The target is the putative transcriptional regulatory protein pdtaR from Sphingomonas.

Target sequence: MSAQLPLHGCMVLIAEDDFYLAEDMADTLREAGAEIIGPAGVAESALALMGDRRPDLAVLDINLGSETSFEIGRRLLGDGVPVLFATGYDASIIPSDLSAAAYLSKPVSMSNLVASMTRLRDQRNRA

Starting minibinder: MVEISEEQIKKIYRFLEKGIVGPWAKDIIKLLEKYKNGEELSEKEERRLERLKEIFEILEKAEKQ

The two are predicted to dock like this:
């Protein structure tokens, strides 16, 4: 039996500025089989928690306190890490150089979160 | 039942003063005060406090490097 859970073996970075949503996302993805880096409420903490590791996937709230997550997203995409942006806005707000990232509309549905991350994992594995 | 030491609480407050925790600051303070007052924590609150202990331990190690 090769796979038991949709995100088994995946290491996922979570950055989300809503304290309780961050925990819900972490619990949900962990129950789907993922190992979680974070969650983190600001970009600096996300980078510190990640350290030298490269996550397999990342889900980033666009707003992280007083700044956006676009710079982290840019770095991760440049390293070959698929990124899912969570946004309460139209996807057109995402800079064109980050068009390779996927997005998820807020309010975040936990079932849609798992489905989106699974889709990103499958796309990465086929590259 | 989650337990957090006075030393761990002091560590979290040092990071709050630096502003590193950002938008979580008010929620973290509220959770720690609830714990210190002996108020009953929900299952979700207990899990969050335990994760905060882990997160701040990692952040402290990263700061020293």
């Amino acid at each position: 039996m090769s796979a038991q859970l949709p995100l088994h073996g995946c290491m996922v970075l979570i950055a989300e500025d809503d304290f309780y949503l961050a925990e819900d996302m972490a619990d949900t993805l962990r129950e789907a089989g993922a190992e979680i880096i974070g969650p983190a409420g600001v970009a600096e903490s996300a980078l510190a928690l990640m350290g030298d590791r490269r996550p397999d996937l990342a889900v980033l709230d666009i707003n992280l306190g007083s700044e956006t997550s676009f710079e982290i997203g840019r770095r991760l995409l440049g390293d070959g890490v698929p990124v899912l942006f969570a946004t309460g806005y139209d996807a057109s707000i995402i800079p064109s150089d980050l068009s390779a990232a996927a997005y998820l509309s807020k309010p975040v549905s936990m079932s849609n979160l798992v489905a989106s991350m699974t889709r990103l994992r499958d796309q990465r594995n086929r590259a | 039942m989650v337990e957090i030491s006075e030393e761990q609480i002091k560590k979290i407050y040092r990071f709050l003063e630096k502003g590193i925790v950002g938008p979580w600051a008010k929620d973290i303070i509220k959770l720690l005060e609830k714990y210190k007052n002996g108020e009953e924590l929900s299952e979700k609150e207990e899990r969050r406090l335990e994760r905060l202990k882990e997160i701040f331990e990692i952040l402290e190690k990263a700061e020293k490097q």

Every structure and binding outcome described here comes from computational prediction, not from measurement.

Round 1 checks R47H/L59A in silico, and it looks like a binder downgrade. In the starting design, our first reference, binder R47 forms salt bridges with target E23 and D27, while L59, further along helix 3, rests against target S45 and L49. The variant has no reliable predicted pose. Histidine is shorter than arginine and mostly neutral, and alanine offers little hydrophobic surface, so either could be responsible.

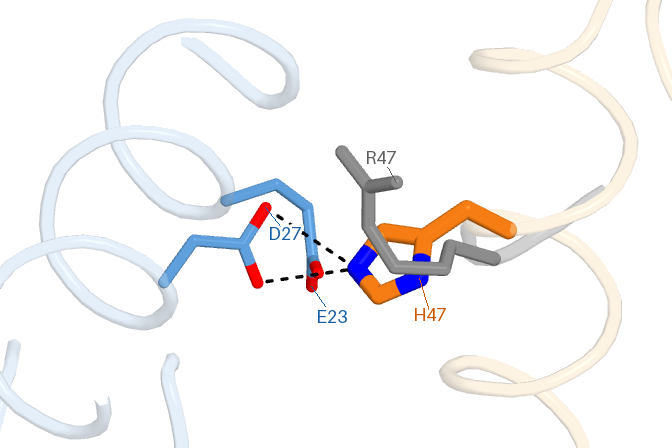
R47H near target E23 and D27, with the old side chain in gray, the new one in orange and target residues in blue. In every panel, a dashed line is a polar contact in that particular model; the discussion ignores those that don't recur across predictions.

In round 2, the binder bearing I28P/L52W is predicted to engage the target less tightly than the reference does. Both original residues touch target F19, one from helix 2 and the other from helix 3, and the variant cannot be placed with confidence. Proline may distort the helix at position 28, and tryptophan may crowd the phenyl ring.

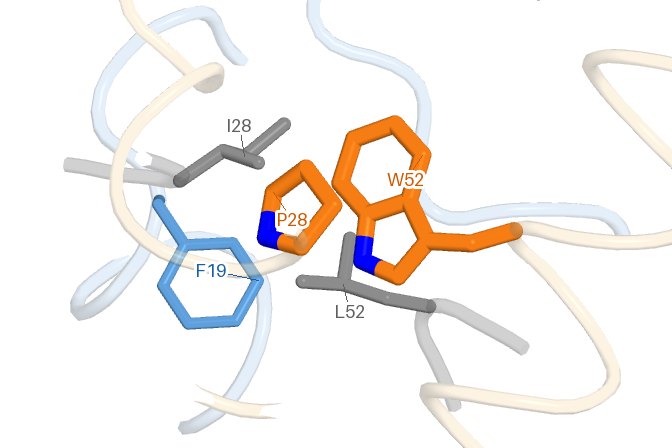
L52W and I28P around target F19.

When round 3 introduces I20N/R47K/R51I/L59N, predicted binding declines. Binder I20 hydrogen-bonds through its backbone to target S45, and both arginines pair with target E23 and D27. The new contacts are too uncertain to read. Lysine preserves the charge at 47, but isoleucine removes it at 51, and asparagine puts a polar group where binder L59 met target L49. Both are plausible costs.

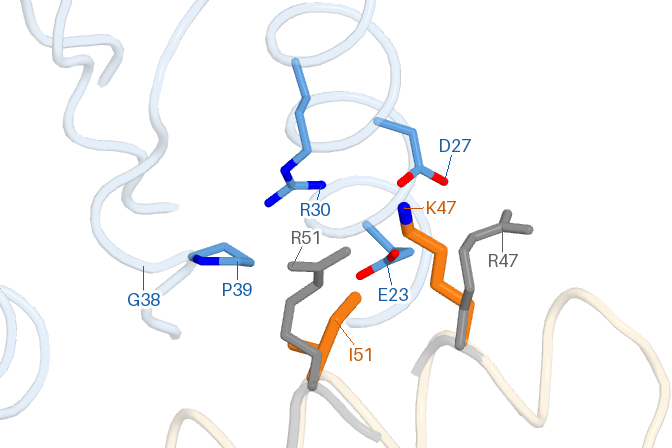
R51I and R47K laid onto the reference pose, near target E23, D27, R30 and P39.

Round 4 tests I28E alone, and the computation points to a downgrade. Binder I28 lies against target F19, whereas the glutamate version finds no convincing way to dock. A likely reason is that a carboxylate is costly to pull out of water and gains little beside a nonpolar ring, especially on such an acidic surface.

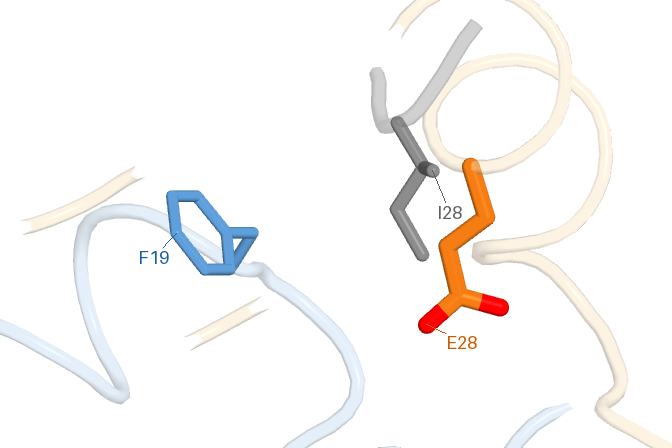
I28E beside target F19.

With W24F/K44E/I58V/L59F, the round 5 binder is expected to hold the target less tightly than the reference. Binder W24 nestles against target D17, F19, P39, A40 and G41 and hydrogen-bonds to the backbone of E16 and D17. Phenylalanine has no side-chain donor for such bonds. K44E replaces the positive partner of target D24 with a like charge, and the other two changes reshape the surface facing target L49. No dependable pose emerges to help separate these effects.

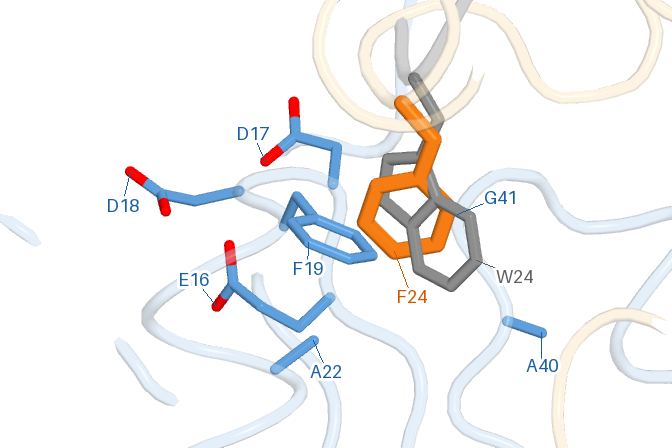
W24F among target residues including E16, D17, F19 and A40.

When V2I/F15Y/I20E/V21A goes into the reference in round 6, modelled binding holds steady, and the changes are not kept. Binder positions 2 and 15 make no lasting target contact before or after. The backbone hydrogen bond from position 20 to target S45 gives way to a faint touch on target V42, and position 21 loses its own brush with V42. This part of the binder's loop seems to have some latitude.

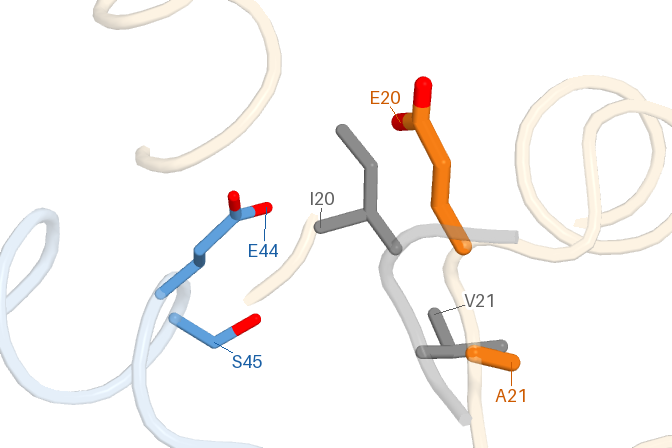
I20E and V21A near target E44 and S45.

Round 7 puts W24S/I28V/L59D/A62I through the calculation, and it reads as a downgrade. Serine gives up binder W24's broad contact surface, valine shortens a partner of target F19, and aspartate brings charge to the spot beside target L49. Binder A62 only grazed target A48. The variant's placement is uncertain, but lost hydrophobic packing is a reasonable explanation.

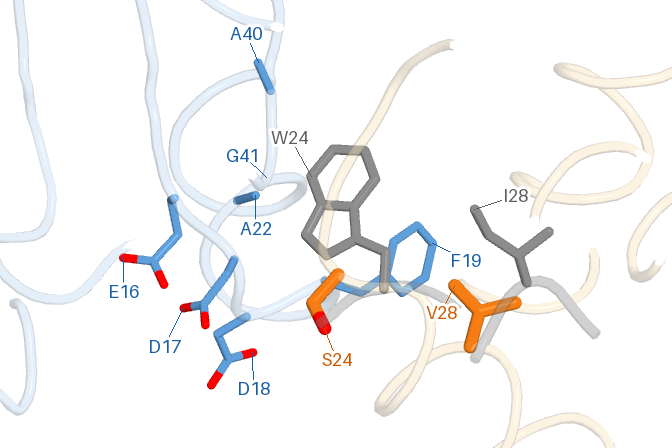
W24S and I28V with target residues including D17, F19, A22 and A40.

In round 8, the binder carrying I20V/V21T/D27Y/R48K is predicted to bind less tightly than the reference. Binder I20 and V21 sit by target S45 and V42, and the binder's D27 touches target F19. Binder R48 hydrogen-bonds to the backbone of F19 and forms a salt bridge with target E23. Lysine may not reproduce that geometry, or tyrosine may be too bulky, but there is no trustworthy pose to decide the matter.

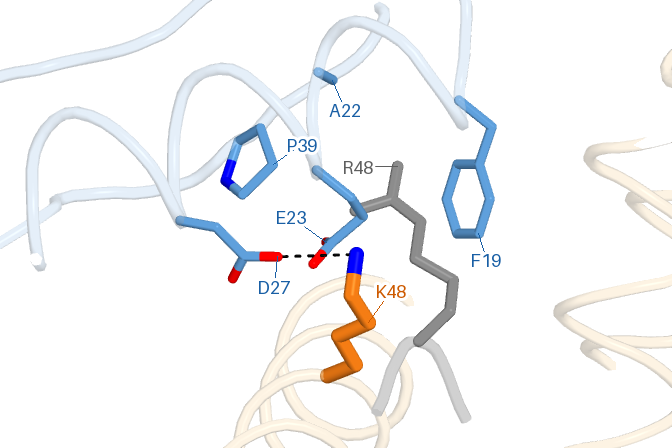
R48K near target F19, A22, E23, D27 and P39.

When round 9 introduces D27P/R48S, predicted binding improves greatly. Binder P27 contacts target Y20 as well as F19, and the small S48 makes a hydrogen bond to target E23 in place of arginine's salt bridge and F19 contacts. Elsewhere, binder W24 gains contact with target A22, while binder P23 loses target G41 and binder I28 loses F19.

Proline removes a negative charge near an acidic target and offers a nonpolar ring to two aromatic side chains, and it is often tolerated near the start of a helix. Serine may let the surfaces settle together more easily. Neither change is tested alone, so they share the credit, and this design becomes the reference.

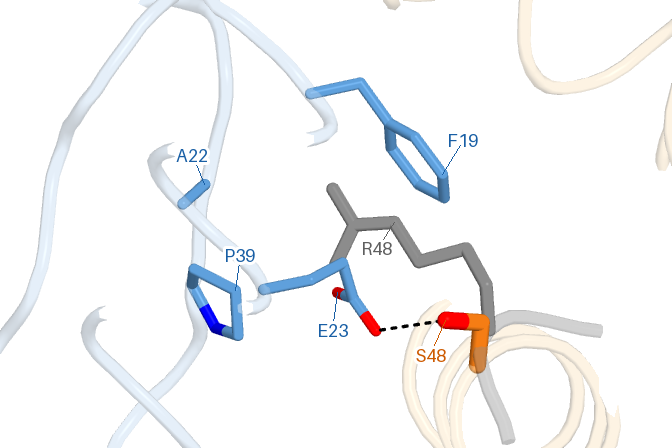
R48S near target F19, A22, E23 and P39.

Round 10 checks M1S in silico, and it looks like an upgrade. Neither methionine nor serine makes a stable target contact from the binder's N terminus, so the contacts do not explain the gain. M1S is carried forward with D27P/R48S.

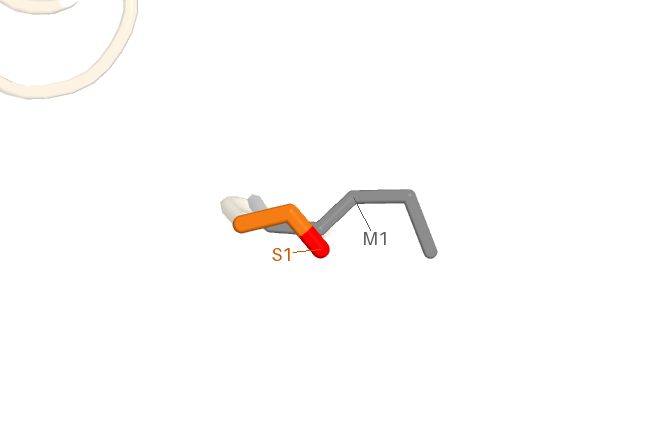
M1S, with no target residue close enough to be drawn.

The round 11 binder, bearing V21H/R47K/S48V/R51H, is predicted to engage the target far less tightly than the reference. It does make new hydrogen bonds, from binder H21 to target S45 and from binder H51 to target E23 and R30. However, K47 scarcely reaches target D27, where arginine formed a salt bridge, and V48 leans on target F19 and E23 without serine's hydrogen bond. Binder I20 also loses its bond to S45, and binder P23 its contact with target G65. The new interactions apparently fail to pay for those they displace.

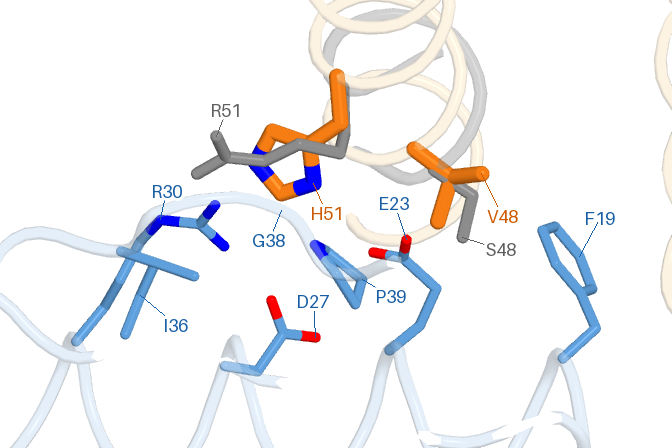
R51H and S48V with target residues including F19, E23, D27 and R30.

When V21Y/P27R is introduced in round 12, computed binding declines sharply. Binder R27 still touches target F19 and Y20, while Y21 loses valine's light contact with target V42. Binder P23 picks up target G41 and binder K44 picks up Y20, but binder L52 parts from F19. These shifts hardly account for so large a drop, though a flexible arginine may be a poor substitute for proline's rigid ring.

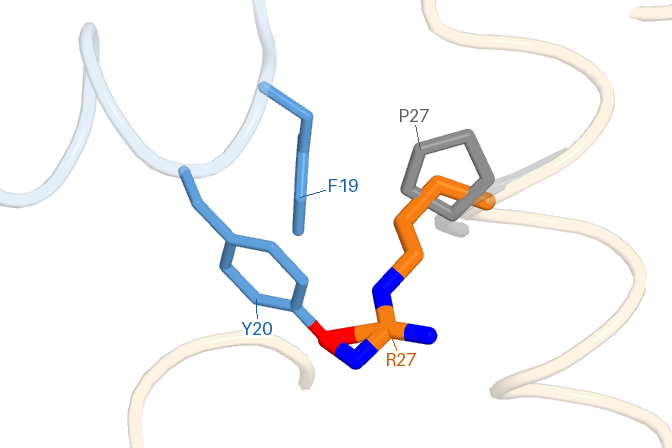
P27R beside target F19 and Y20.

Round 13 tries K61R, which computes as a wash. This helix 3 position of the binder keeps its positive charge and has no persistent target contact with either side chain. The reference is unchanged.

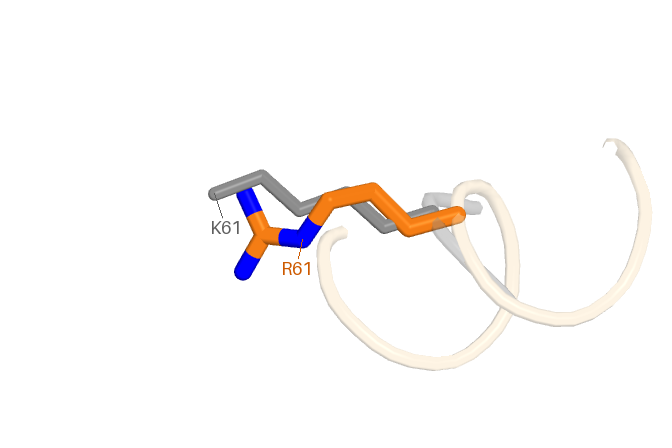
K61R, with no target residue near enough to show.

In round 14, the binder with L16I/V21F/W24M/I55V is predicted to grip the target more tightly than the reference. Binder M24 retains contact with target D17, F19 and A40, but gives up tryptophan's hydrogen bonds and its contacts with A22, P39 and G41. Binder V55 meets target G38 and L49 just as isoleucine did, F21 grazes target G41 instead of V42, and position 16 stays off the interface. Binder L52 loses contact with F19.

The contacts offer no clear reason for the gain. Flexible methionine may fit comfortably, or the other changes may adjust the binder's own packing. All four pass into the new reference, showing that tryptophan's hydrogen bonds are dispensable in this modelled setting.

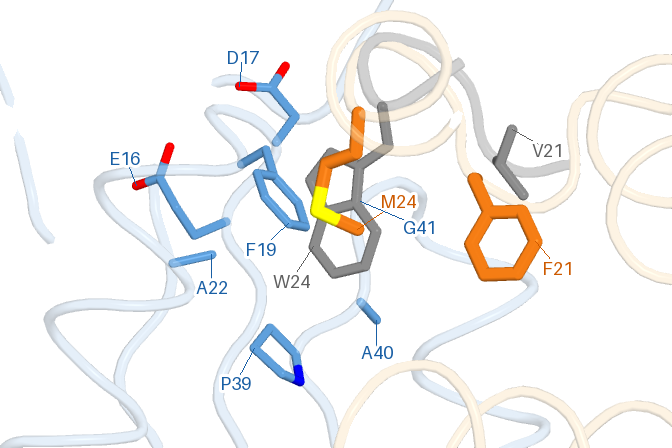
W24M and V21F with target residues including D17, F19, A40 and G41.

When round 15 adds K36R, predicted binding stays level. The swap conserves charge at a binder helix 2 position where neither residue steadily contacts the target, and it is not retained.

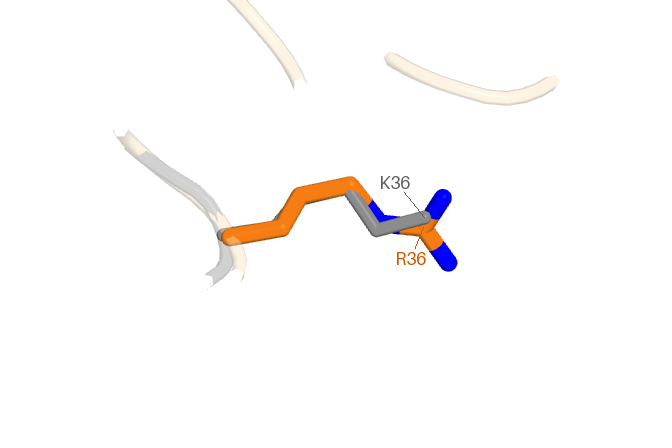
K36R, with no target residue within drawing range.

Round 16 checks E3H in silico, and it looks like a wash. It removes a negative charge near the binder's N terminus, but neither side chain has a regular partner on the target, which may be why it matters so little. The reference keeps E3.

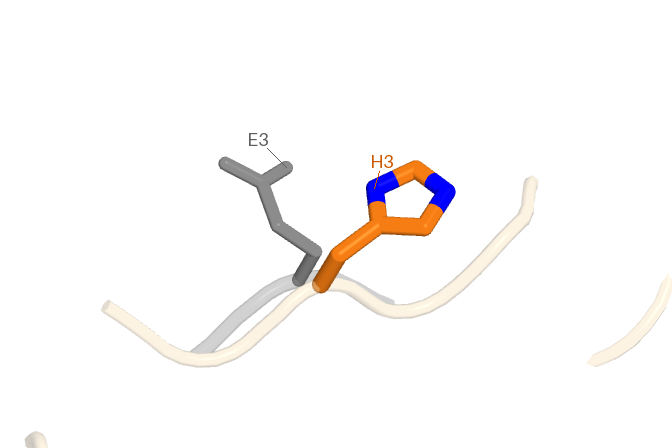
E3H, with no target residue close enough to appear.

The binder bearing G19Y/P23I/I58M/L59F in round 17 is expected to bind far less tightly than the reference. In the binder's loop, G19 skims target V42 and P23 sits against target D17 and G65. On helix 3, I58 and L59 cover target L49. The variant yields no credible pose. Replacing a glycine and a proline could alter the loop's shape, and the new helix side chains may fit L49 poorly.

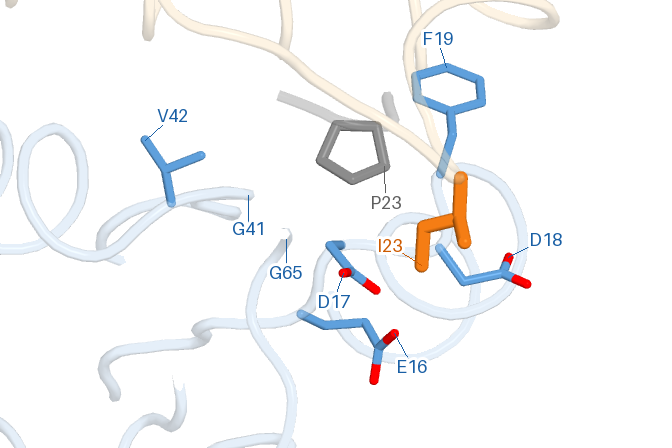
P23I laid onto the reference pose, near target D17, G41, V42 and G65.

When P27K/I28V/R47H/R51M enters in round 18, predicted binding falls steeply. In the reference, binder P27 and I28 both touch target F19, R47 pairs with target D27, and R51 pairs with target E23 and D27. The variant cannot be docked reliably. Removing both arginines while altering the partners of F19 probably undermines the charged and the aromatic patch at once.

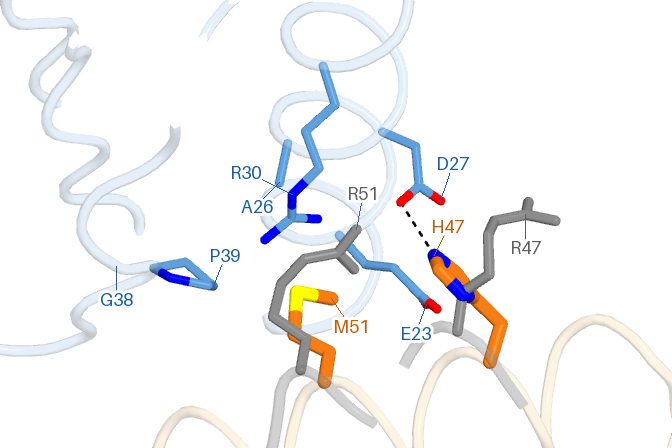
R51M and R47H near target E23, A26, D27 and R30.

Round 19 evaluates E63F, and the prediction is a wash. Binder E63 has no consistent target contact, whereas phenylalanine reaches target E44 and A48. Extra contact at this edge of the interface evidently adds little, and the change is left out.

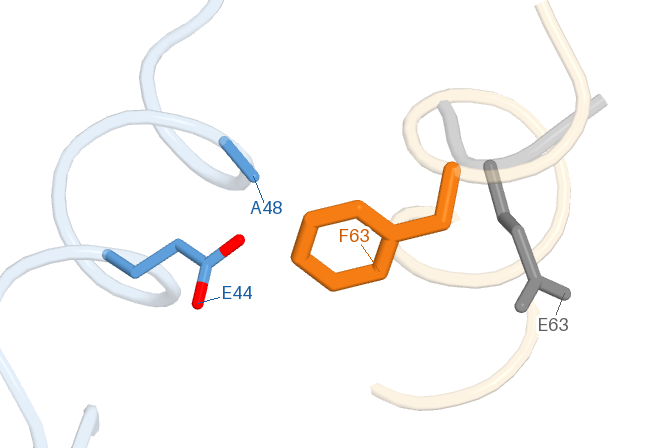
E63F beside target E44 and A48.

The best design overall is the one from round 14, carrying M1S/L16I/V21F/W24M/D27P/R48S/I55V. It is predicted to bind far better than the start, and its interface is modelled with confidence.

Final sequence: SVEISEEQIKKIYRFIEKGIFGPMAKPIIKLLEKYKNGEELSEKEERSLERLKEVFEILEKAEKQ

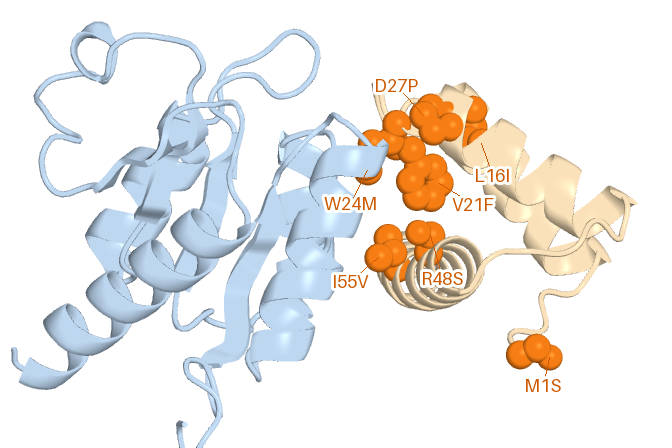
The final complex, with the target in pale blue, the binder in pale orange and side chains that differ from the start as orange spheres.

The predictions favor a binder that surrounds target F19 with nonpolar side chains: methionine at 24, isoleucine at 28 and proline at 27, which also reaches target Y20. Tryptophan serves at 24 too. For the target's acidic E23, D24 and D27, they favor long, positive side chains at binder K44, R47 and R51, with a small hydrogen-bonding serine at 48. The largest gain comes from installing that serine together with P27, even though it costs a salt bridge. Aliphatic residues at binder 55, 58 and 59 cover target L49, while the binder's loop contributes P23 against target D17 and G65 and a backbone hydrogen bond from I20 to target S45.

The clearest thing to avoid is glutamate at binder 28, the only loss traced to a single change. With less certainty about individual causes, the predictions also disfavor combinations that replace binder P23, P27 or L59, swap out R47 or R51, or reverse the charge of K44. They give little reward for added contacts as such, and favor a close nonpolar fit around target F19 and L49 with positive charge facing the acidic helix.